# A nanobody against an N-acetyltransferase from Nonomuraea

## The starting design and how it sits

What is being bound, and by what? The target is a RimJ/RimL-family protein N-acetyltransferase from Nonomuraea, and the binder is a nanobody of 123 residues. Structures and binding effects here are all computed estimates from models, and no experiment has tested them. Residues are numbered sequentially along each chain.

Target sequence: MSTRRLELRPAGLSDLGVLVQHWNDPQVRRYLFDDREVSPKLAETLLRDSEADFARHGYGLWKVVKDDVLIGVCGLRRRGEERVEILYSLDPGHWGAGLAAEAAEAVLGAGRRARLTEVLIETDDGNLASHRLADRLGAVFEGAADGRRRYTLTL

Starting nanobody: QVQLVESGGGLVQAGGSLRLSCAASGFTSRINLMGWYRQAPGKEREFVAAIITVIGETYYADSVKGRFTISRDNAKNTVYLQMNSLKPEDTAVYYCAVNPELFRRMRPDNIYWGQGTQVTVSS

This is the structural model for those sequences.
């Protein structure tokens, strides 16, 4: 998938080393992994699950590429038995330029093509950029617990 | 229907040991994270230990590190909590917890909880 500034391609095992570094960035890991270390084995599991999701559903984790550089991840994954969650993380040097929103819109387009009718957004209370993204996308606030906020977005 | 069956609780003297088990059934997708929480009377439920079942990585609360060991039997979808050197402060209802998520904390809204098993440590 291509956007104005970004290329989105399925993340694969060839991206393992870069994604381990990206996901272990303290500012990324804090919000996406609760400050827990992301081992290479965990990252490999996430990428293999994404490969299976693409094969089964036509969605998964896309690497976000700007100027031929992987700058993050944006994707859709199943959450429990009935829900699909949108996830995103960008390297901190690329925050504040609307790139997360640009990537998310492309990914939601893929979700609509896969016949999804609803997507979950979950974010930490302290992640104000993610709160603004949820509002921009027209997501409906569902509730807050344990320092996190949940939104539902109708596609 | 999802079911979590805990066993192994009971009464034990300080310094003693217990082994808890939790067998999970009825899940339609791979179980990714299994663990244990506990709740003492008048206190909030607190994290004890967890394991990422597919890769065997383990996590412990500081209060139990070195005394408790979590392990798994993936063929049975079962996790175990070996509790050694038990203290009266370990007295609580112990809850098995299953979380299908790998991206989030152990306490997302879709945690599946067992009914709990009582552990009582007398002095």
């Amino acid at each position: 998938m291509s956007t104005r500034r970004l290329e989105l391609r399925p993340a694969g095992l060839s991206d393992l080393g870069v994604l381990v570094q990206h996901w272990n960035d303290p500012q990324v890991r804090r919000y996406l992994f609760d400050d827990r270390e992301v081992s290479p084995k965990l990252a490999e599991t996430l990428l293999r699950d994404s490969e299976a999701d693409f094969a089964r559903h036509g969605y998964g984790l896309w690497k976000v590429v700007k100027d031929d550089v992987l700058i993050g991840v944006c994707g859709l994954r199943r959450r429990g038995e009935e829900r699909v969650e949108i996830l995103y993380s960008l390297d901190p040097g690329h925050w504040g330029a609307g790139l997360a929103a640009e990537a998310a819109e492309a990914v939601l387009g893929a979700g609509r093509r896969a016949r999804l009718t609803e997507v979950l957004i979950e974010t930490d209370d302290g992640n104000l950029a993610s709160h603004r993204l949820a509002d921009r996308l027209g997501a409906v606030f569902e509730g807050a617990a344990d320092g996190r906020r949940r939104y539902t977005l109708t596609l | 229907q999802v079911q979590l069956v805990e066993s192994g609780g009971g009464l034990v003297q300080a310094g003693g040991s217990l082994r808890l088990s939790c067998a999970a059934s009825g899940f339609t997708s791979r179980i990714n994270l299994m663990g244990w929480y506990r709740q003492a009377p008048g206190k909030e439920r607190e994290f004890v230990a967890a394991i990422i079942t597919v890769i065997g990585e383990t996590y412990y609360a500081d209060s139990v590190k070195g005394r408790f060991t979590i392990s798994r039997d993936n063929a049975k979808n079962t996790v175990y909590l070996q509790m050694n050197s038990l203290k009266p402060e370990d007295t609580a209802v112990y809850y098995c917890a299953v979380n299908p998520e790998l991206f989030r904390r152990m306490r997302p809204d879709n945690i599946y909880w067992g009914q709990g098993t009582q552990v009582t440590v007398s002095s």

How does the starting design sit? Its CDR3 does most of the work. Binder F103 lies among the target's L32, F33, L46, R77 and L87, with L102 beside it on L42, T45 and L46. Binder R104 forms salt bridges with target E85 and E122, and E101 forms one with target R77. From CDR2, I52 and I55 cover target L42, and E57 hydrogen-bonds to S39. From CDR1, R30 pairs with target D49 and T28 hydrogen-bonds to E81. The site is thus a greasy patch ringed by charges of both signs.

## E101T, M106F and N110Y

What happens when three CDR3 residues change together, E101 to threonine, M106 to phenylalanine and N110 to tyrosine? The trio outperforms the starting design in silico and becomes the best design so far. T101 gives up the salt bridge with target R77 and only grazes R78 and R79. F106 now packs against D34 and R36, and its backbone hydrogen-bonds to D34. Y110 lies on R79 and E122 and hydrogen-bonds to E122. The two new rings probably repay the lost salt bridge, though the step cannot divide the credit.

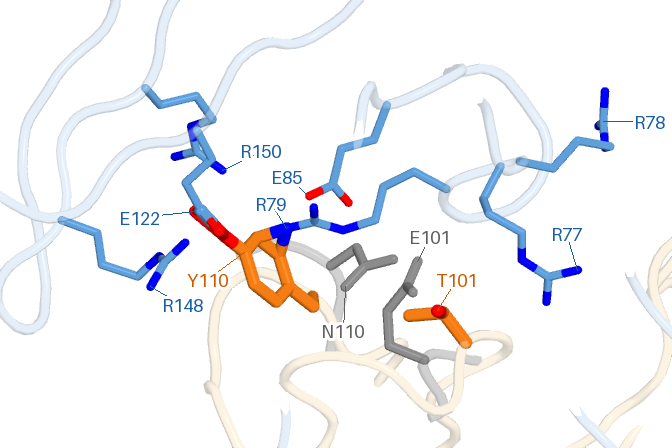
Close-up of E101T and N110Y, with the old side chains gray, the new ones orange and the target's R77, R78, R79, E85, E122, R148 and R150 blue. Here and below, any dashes link polar atoms that lie close in one sampled model; the text counts only contacts that most of the models share.

## I52S and P100K

Can CDR2 take a serine at I52 while CDR3 takes a lysine at P100? The calculation strongly disfavors the pair, and the best design so far stands. I52 had been covering target L42, while P100 scarcely met G80. The model finds no reliable placement for the variant, so there are no new contacts to read. A small polar serine probably suits greasy L42 poorly, but the lysine may share the blame.

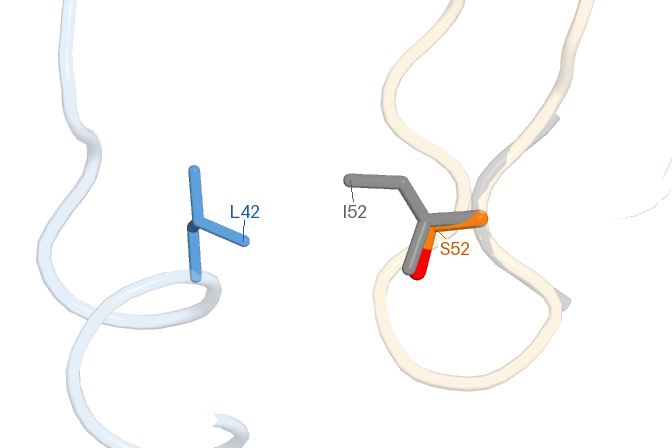
Close-up of I52S, with the target's L42 drawn.

## I55V and Y110P

What if I55 in CDR2 is trimmed to valine and Y110 in CDR3 becomes proline? Predicted affinity decreases sharply, and neither change is kept. V55 only brushes target K41 and T45, where isoleucine packed on K41 and L42. P110 has no steady partner, so the tyrosine's contacts with R79 and E122 vanish. Elsewhere, N32 gains a hydrogen bond to target D49, but R105 loses its backbone hydrogen bond to D34. Lost side-chain bulk at both positions is a likely cause.

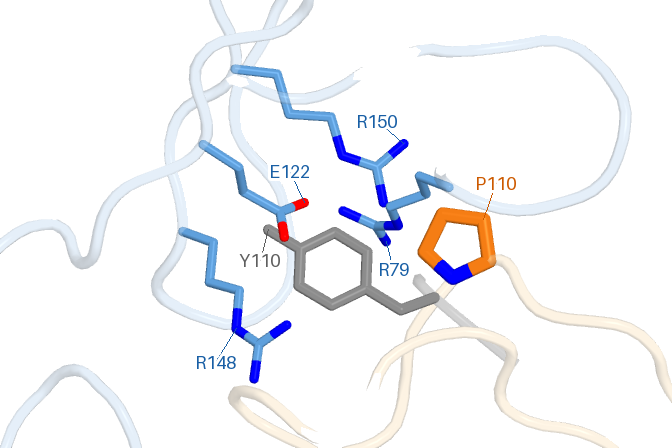
Close-up of Y110P, with the target's R79, E122, R148 and R150 drawn.

## T101Y, L102I and F106E

How does CDR3 respond to tyrosine at T101, isoleucine at L102 and glutamate at F106? This step is predicted to impair binding severely, so the previous best remains. L102 had packed on target L42 and L46, and F106 on D34 and R36; the variant has no dependable pose to compare. Glutamate would bring negative charge towards target D34, a plausible source of trouble, but three changes at once leave the cause open.

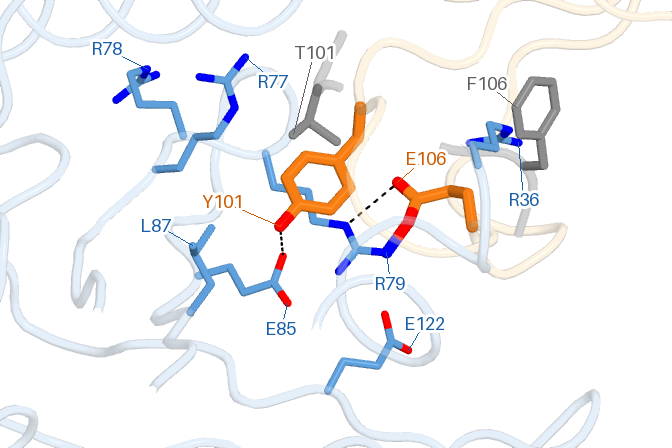
Close-up of T101Y and F106E, with the target's R36, R77, R78, R79, E85, L87 and E122 drawn.

## Y110D

And if Y110 alone becomes aspartate? This single change underperforms by a wide margin in silico and is dropped. The tyrosine had packed on target R79 and E122 and hydrogen-bonded to E122. With aspartate, the modelled complex loses its definition. Aspartate has no ring to cover those side chains, which probably matters more than any attraction to the nearby arginines.

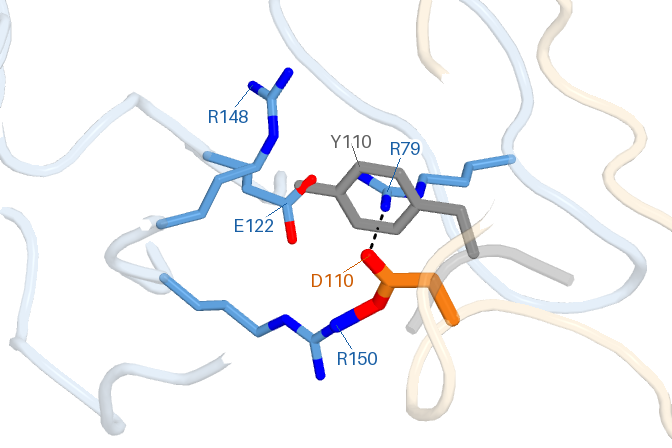
Close-up of Y110D, with the target's R79, E122, R148 and R150 drawn.

## T101I

Does isoleucine serve in place of T101, with nothing else altered? It is expected to reduce affinity greatly, and threonine stays. The old contacts explain little of this, since T101 only touches target R78 and R79 lightly, and the variant yields no trustworthy pose. Swapping a polar side chain for a greasy one near two arginines may contribute, but the size of the drop remains unexplained.

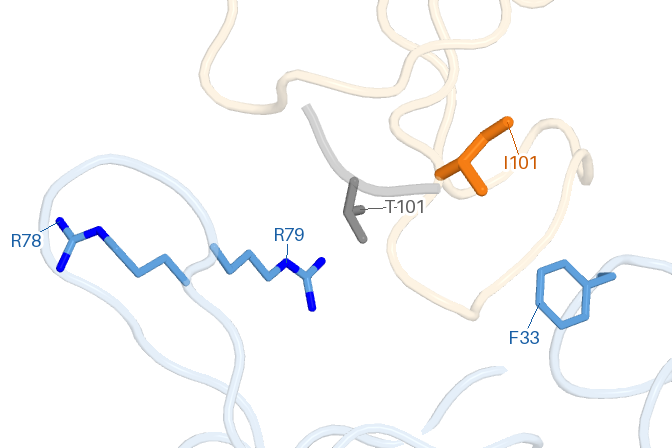
Close-up of T101I, with the target's F33, R78 and R79 drawn.

## S29K

What does a lysine bring at S29 in CDR1? Predicted affinity decreases, though less drastically than with T101I, and the change is not carried forward. K29 does form a salt bridge with target D53, but it also sits near R77, another positive charge. Meanwhile Y110 loses its packing and hydrogen bond with E122. The new salt bridge seems not to cover those costs.

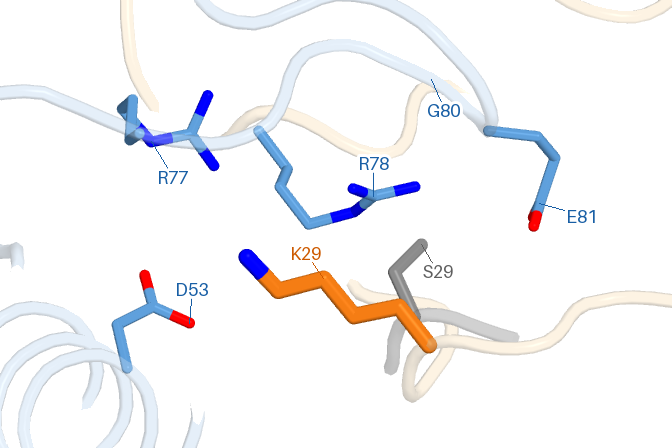
Close-up of S29K, with the target's D53, R77, R78, G80 and E81 drawn.

## V54P, I55A and R104D

Suppose CDR2 takes proline at V54 and alanine at I55, while R104 in CDR3 becomes aspartate? The calculation disfavors the set heavily, and the best design so far is unchanged. R104 had formed salt bridges with target E85 and E122, and I55 had packed on K41 and L42. No confident arrangement replaces them. Aspartate would set negative charge facing those glutamates, a likely contributor, though the CDR2 changes could also do harm.

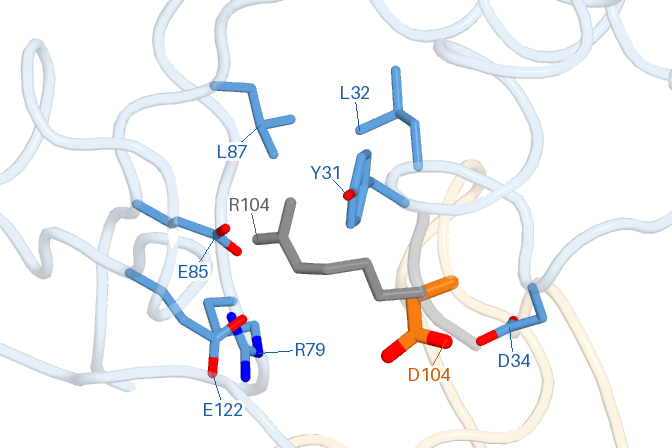
Close-up of R104D, the variant laid onto the earlier design's pose, with the target's Y31, L32, D34, R79, E85, L87 and E122 drawn.

## R105A

Is the long, charged side chain of R105 in CDR3 needed, or will alanine do? Alanine is predicted to improve binding, and this version becomes the best design so far. The hydrogen bond to target D34 survives because it comes from the binder's backbone, not the side chain. F103 also gains packing on target L61. The arginine side chain appears dispensable here.

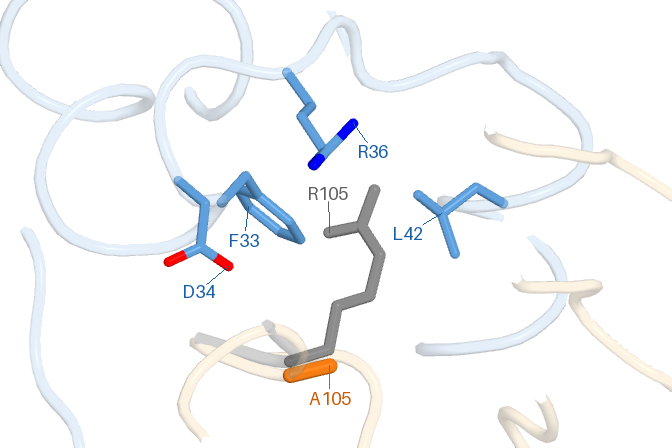
Close-up of R105A, with the target's F33, D34, R36 and L42 drawn.

## R30L, L102Y and Y112I

What follows when R30 in CDR1 turns to leucine, and in CDR3 L102 turns to tyrosine and Y112 to isoleucine? The combination underperforms in silico and is set aside. L30 loses the salt bridge with target D49, and I112 loses the packing on G80 and E81 and the hydrogen bond to the backbone of E81. Y102 still packs on L42 and L46 and adds T45. Losing two polar links is the likelier problem, but the changes are not separated.

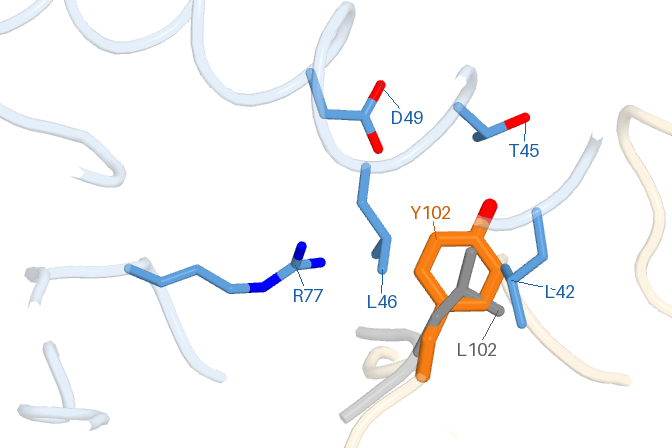
Close-up of L102Y, with the target's L42, T45, L46, D49 and R77 drawn.

## L102K, R104F and D109E

Can CDR3 carry lysine at L102, phenylalanine at R104 and glutamate at D109? Binding is predicted to suffer badly, and none of the three is kept. L102 had sat on target L42 and L46, R104 had bridged to E85 and E122, and D109 had paired with R150. The variant offers no settled pose. Charge placed on a greasy patch and removed from an acidic one is a reasonable suspicion.

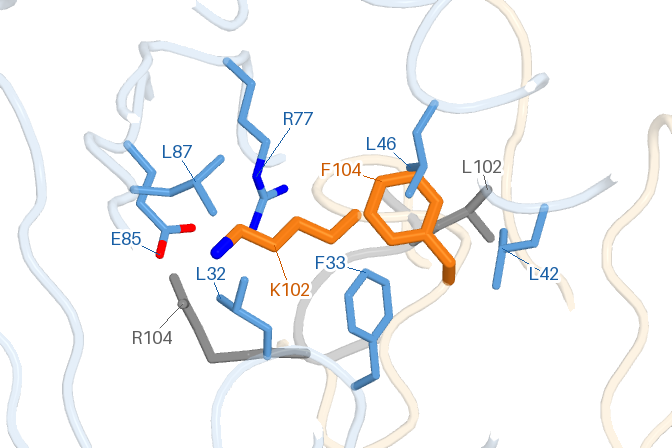
Close-up of L102K and R104F, the variant laid onto the earlier design's pose, with the target's L32, F33, L42, L46, R77, E85 and L87 drawn.

## I52P, F103M and Y110T

What about proline at I52 in CDR2, with methionine at F103 and threonine at Y110 in CDR3? Predicted affinity falls steeply, and the earlier design holds its place. F103 had filled the patch formed by target L32, F33, L46, L61, R77 and L87, and Y110 had packed on R79, E122 and R150. The model cannot place the variant with confidence. Two aromatic rings disappear together, which probably hurts, though I52P may matter too.

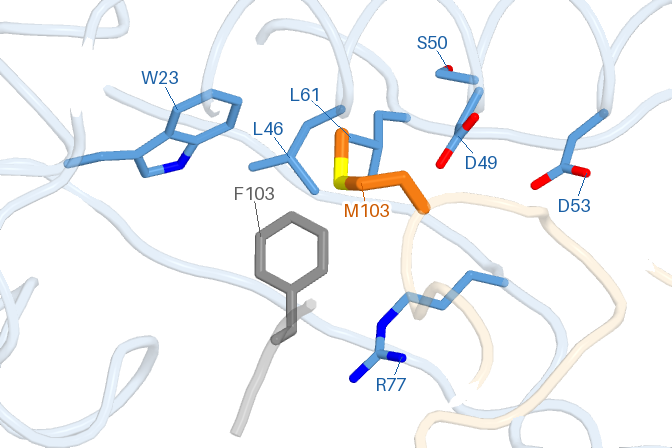
Close-up of F103M, the variant laid onto the earlier design's pose, with the target's W23, L46, D49, S50, D53, L61 and R77 drawn.

## I31S and I111M

How do serine at I31 in CDR1 and methionine at I111 in CDR3 fare? The pair is favored by the calculation and becomes the best design so far. I31 had no steady partner, whereas S31 hydrogen-bonds to target D49, which R30 also engages. Position 111 makes no steady target contact before or after. The new polar link is the visible gain, but M111 cannot be ruled out as a helper.

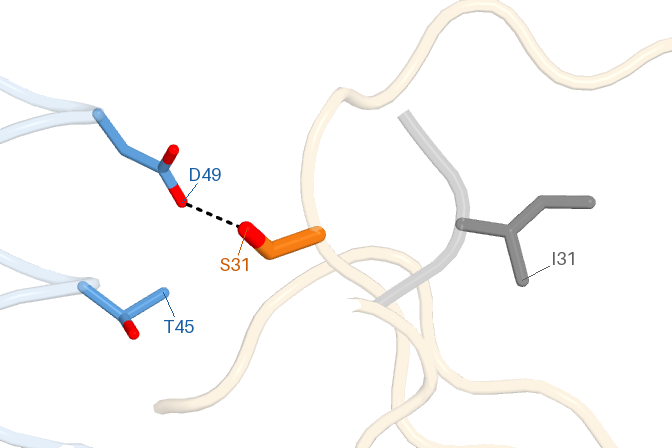
Close-up of I31S, the old binder laid onto the new pose, with the target's T45 and D49 drawn.

## F103W and F106E

Would a larger ring at F103 work, alongside glutamate at F106? Together they are expected to reduce affinity severely, so both phenylalanines stay. W103 keeps all of F103's packing and adds target W23. E106, however, loses the backbone hydrogen bond to D34 and barely meets D34 and R36, while I52 slips off L42. Negative charge beside D34 is a plausible culprit, but tryptophan's own effect stays hidden.

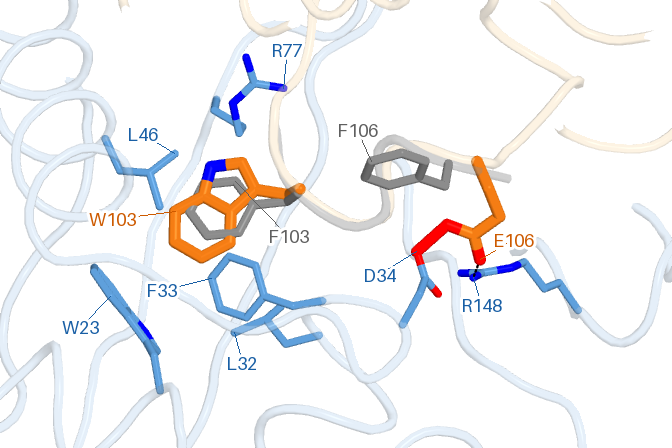
Close-up of F103W and F106E, with the target's W23, L32, F33, D34, L46, R77 and R148 drawn.

## F27Y, I55F and F103M

What if F27 in CDR1 becomes tyrosine, I55 in CDR2 phenylalanine and F103 in CDR3 methionine? This set is predicted to impair binding and is not adopted. F55 keeps target K41 and L42 and adds T45. M103 picks up W23 and a backbone hydrogen bond to R77 but gives up packing on L32, L61 and R77, and I52 again loses L42. The missing ring at 103 may outweigh the gains; the mixture leaves that uncertain.

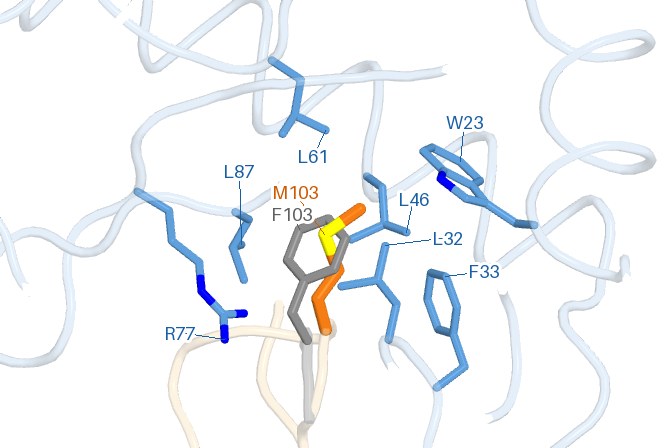
Close-up of F103M, with the target's W23, L32, F33, L46, L61, R77 and L87 drawn.

## D109E

Does it matter whether position 109 in CDR3 holds aspartate or the slightly longer glutamate? Hardly: predicted affinity is essentially unchanged, and the best design so far keeps its aspartate. D109 forms a salt bridge with target R150, while E109 forms one with R148 instead. Both remain near the like-charged E122. The same charge finding another arginine probably explains the even result.

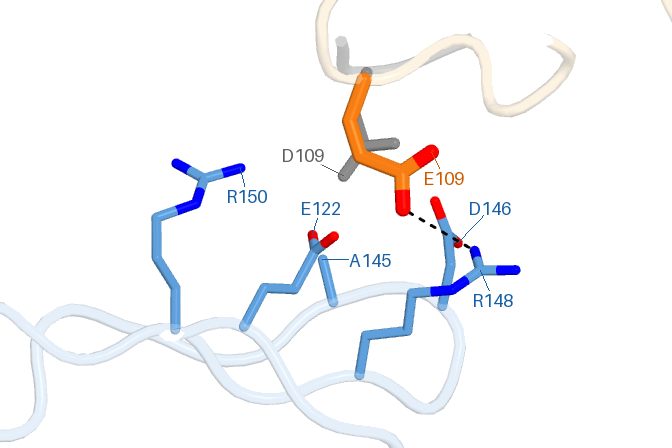
Close-up of D109E, with the target's E122, A145, D146, R148 and R150 drawn.

## The best design overall

Which design comes out ahead? It is the one reached with I31S and I111M, which also carries E101T, M106F, N110Y and R105A. It far outperforms the starting design in silico, and its modelled interface is confident.

Final nanobody: QVQLVESGGGLVQAGGSLRLSCAASGFTSRSNLMGWYRQAPGKEREFVAAIITVIGETYYADSVKGRFTISRDNAKNTVYLQMNSLKPEDTAVYYCAVNPTLFRAFRPDYMYWGQGTQVTVSS

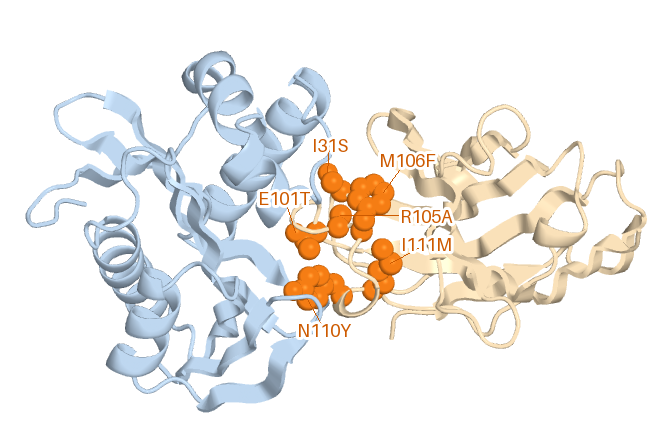
The whole final complex, with the target pale blue, the binder pale orange and the side chains that differ from the start shown as orange spheres.

## What this target wants from a binder

Which positions carry the interface, and what does each need? The predictions favor a greasy core: phenylalanine at 103 in the patch around target L32, F33, L46, L61 and L87, with leucine at 102 and isoleucines at 52 and 55 over the L42 side. Every replacement tried at these four positions came in a losing combination, so the support is consistent but not isolated.

Around that core, charge and polarity should match the target. Arginine at 104 answers E85 and E122, arginine at 30 and serine at 31 answer D49, and an acid at 109 answers R148 or R150, with aspartate and glutamate about equal. Tyrosine at 112 holds the E81 backbone in the model, though its loss was tested only alongside others.

Where is the evidence cleanest? In the single changes. Tyrosine at 110 is strongly preferred to aspartate, threonine at 101 to isoleucine, serine at 29 to lysine, and alanine at 105 to arginine.

What is best avoided? The predictions speak against losing the ring at 110 and, less certainly, against glutamate at 106 near D34, polar or charged residues over L42, and acidic or greasy replacements for R104. A new salt bridge is no guarantee either: K29 gains one, yet its predicted binding still falls.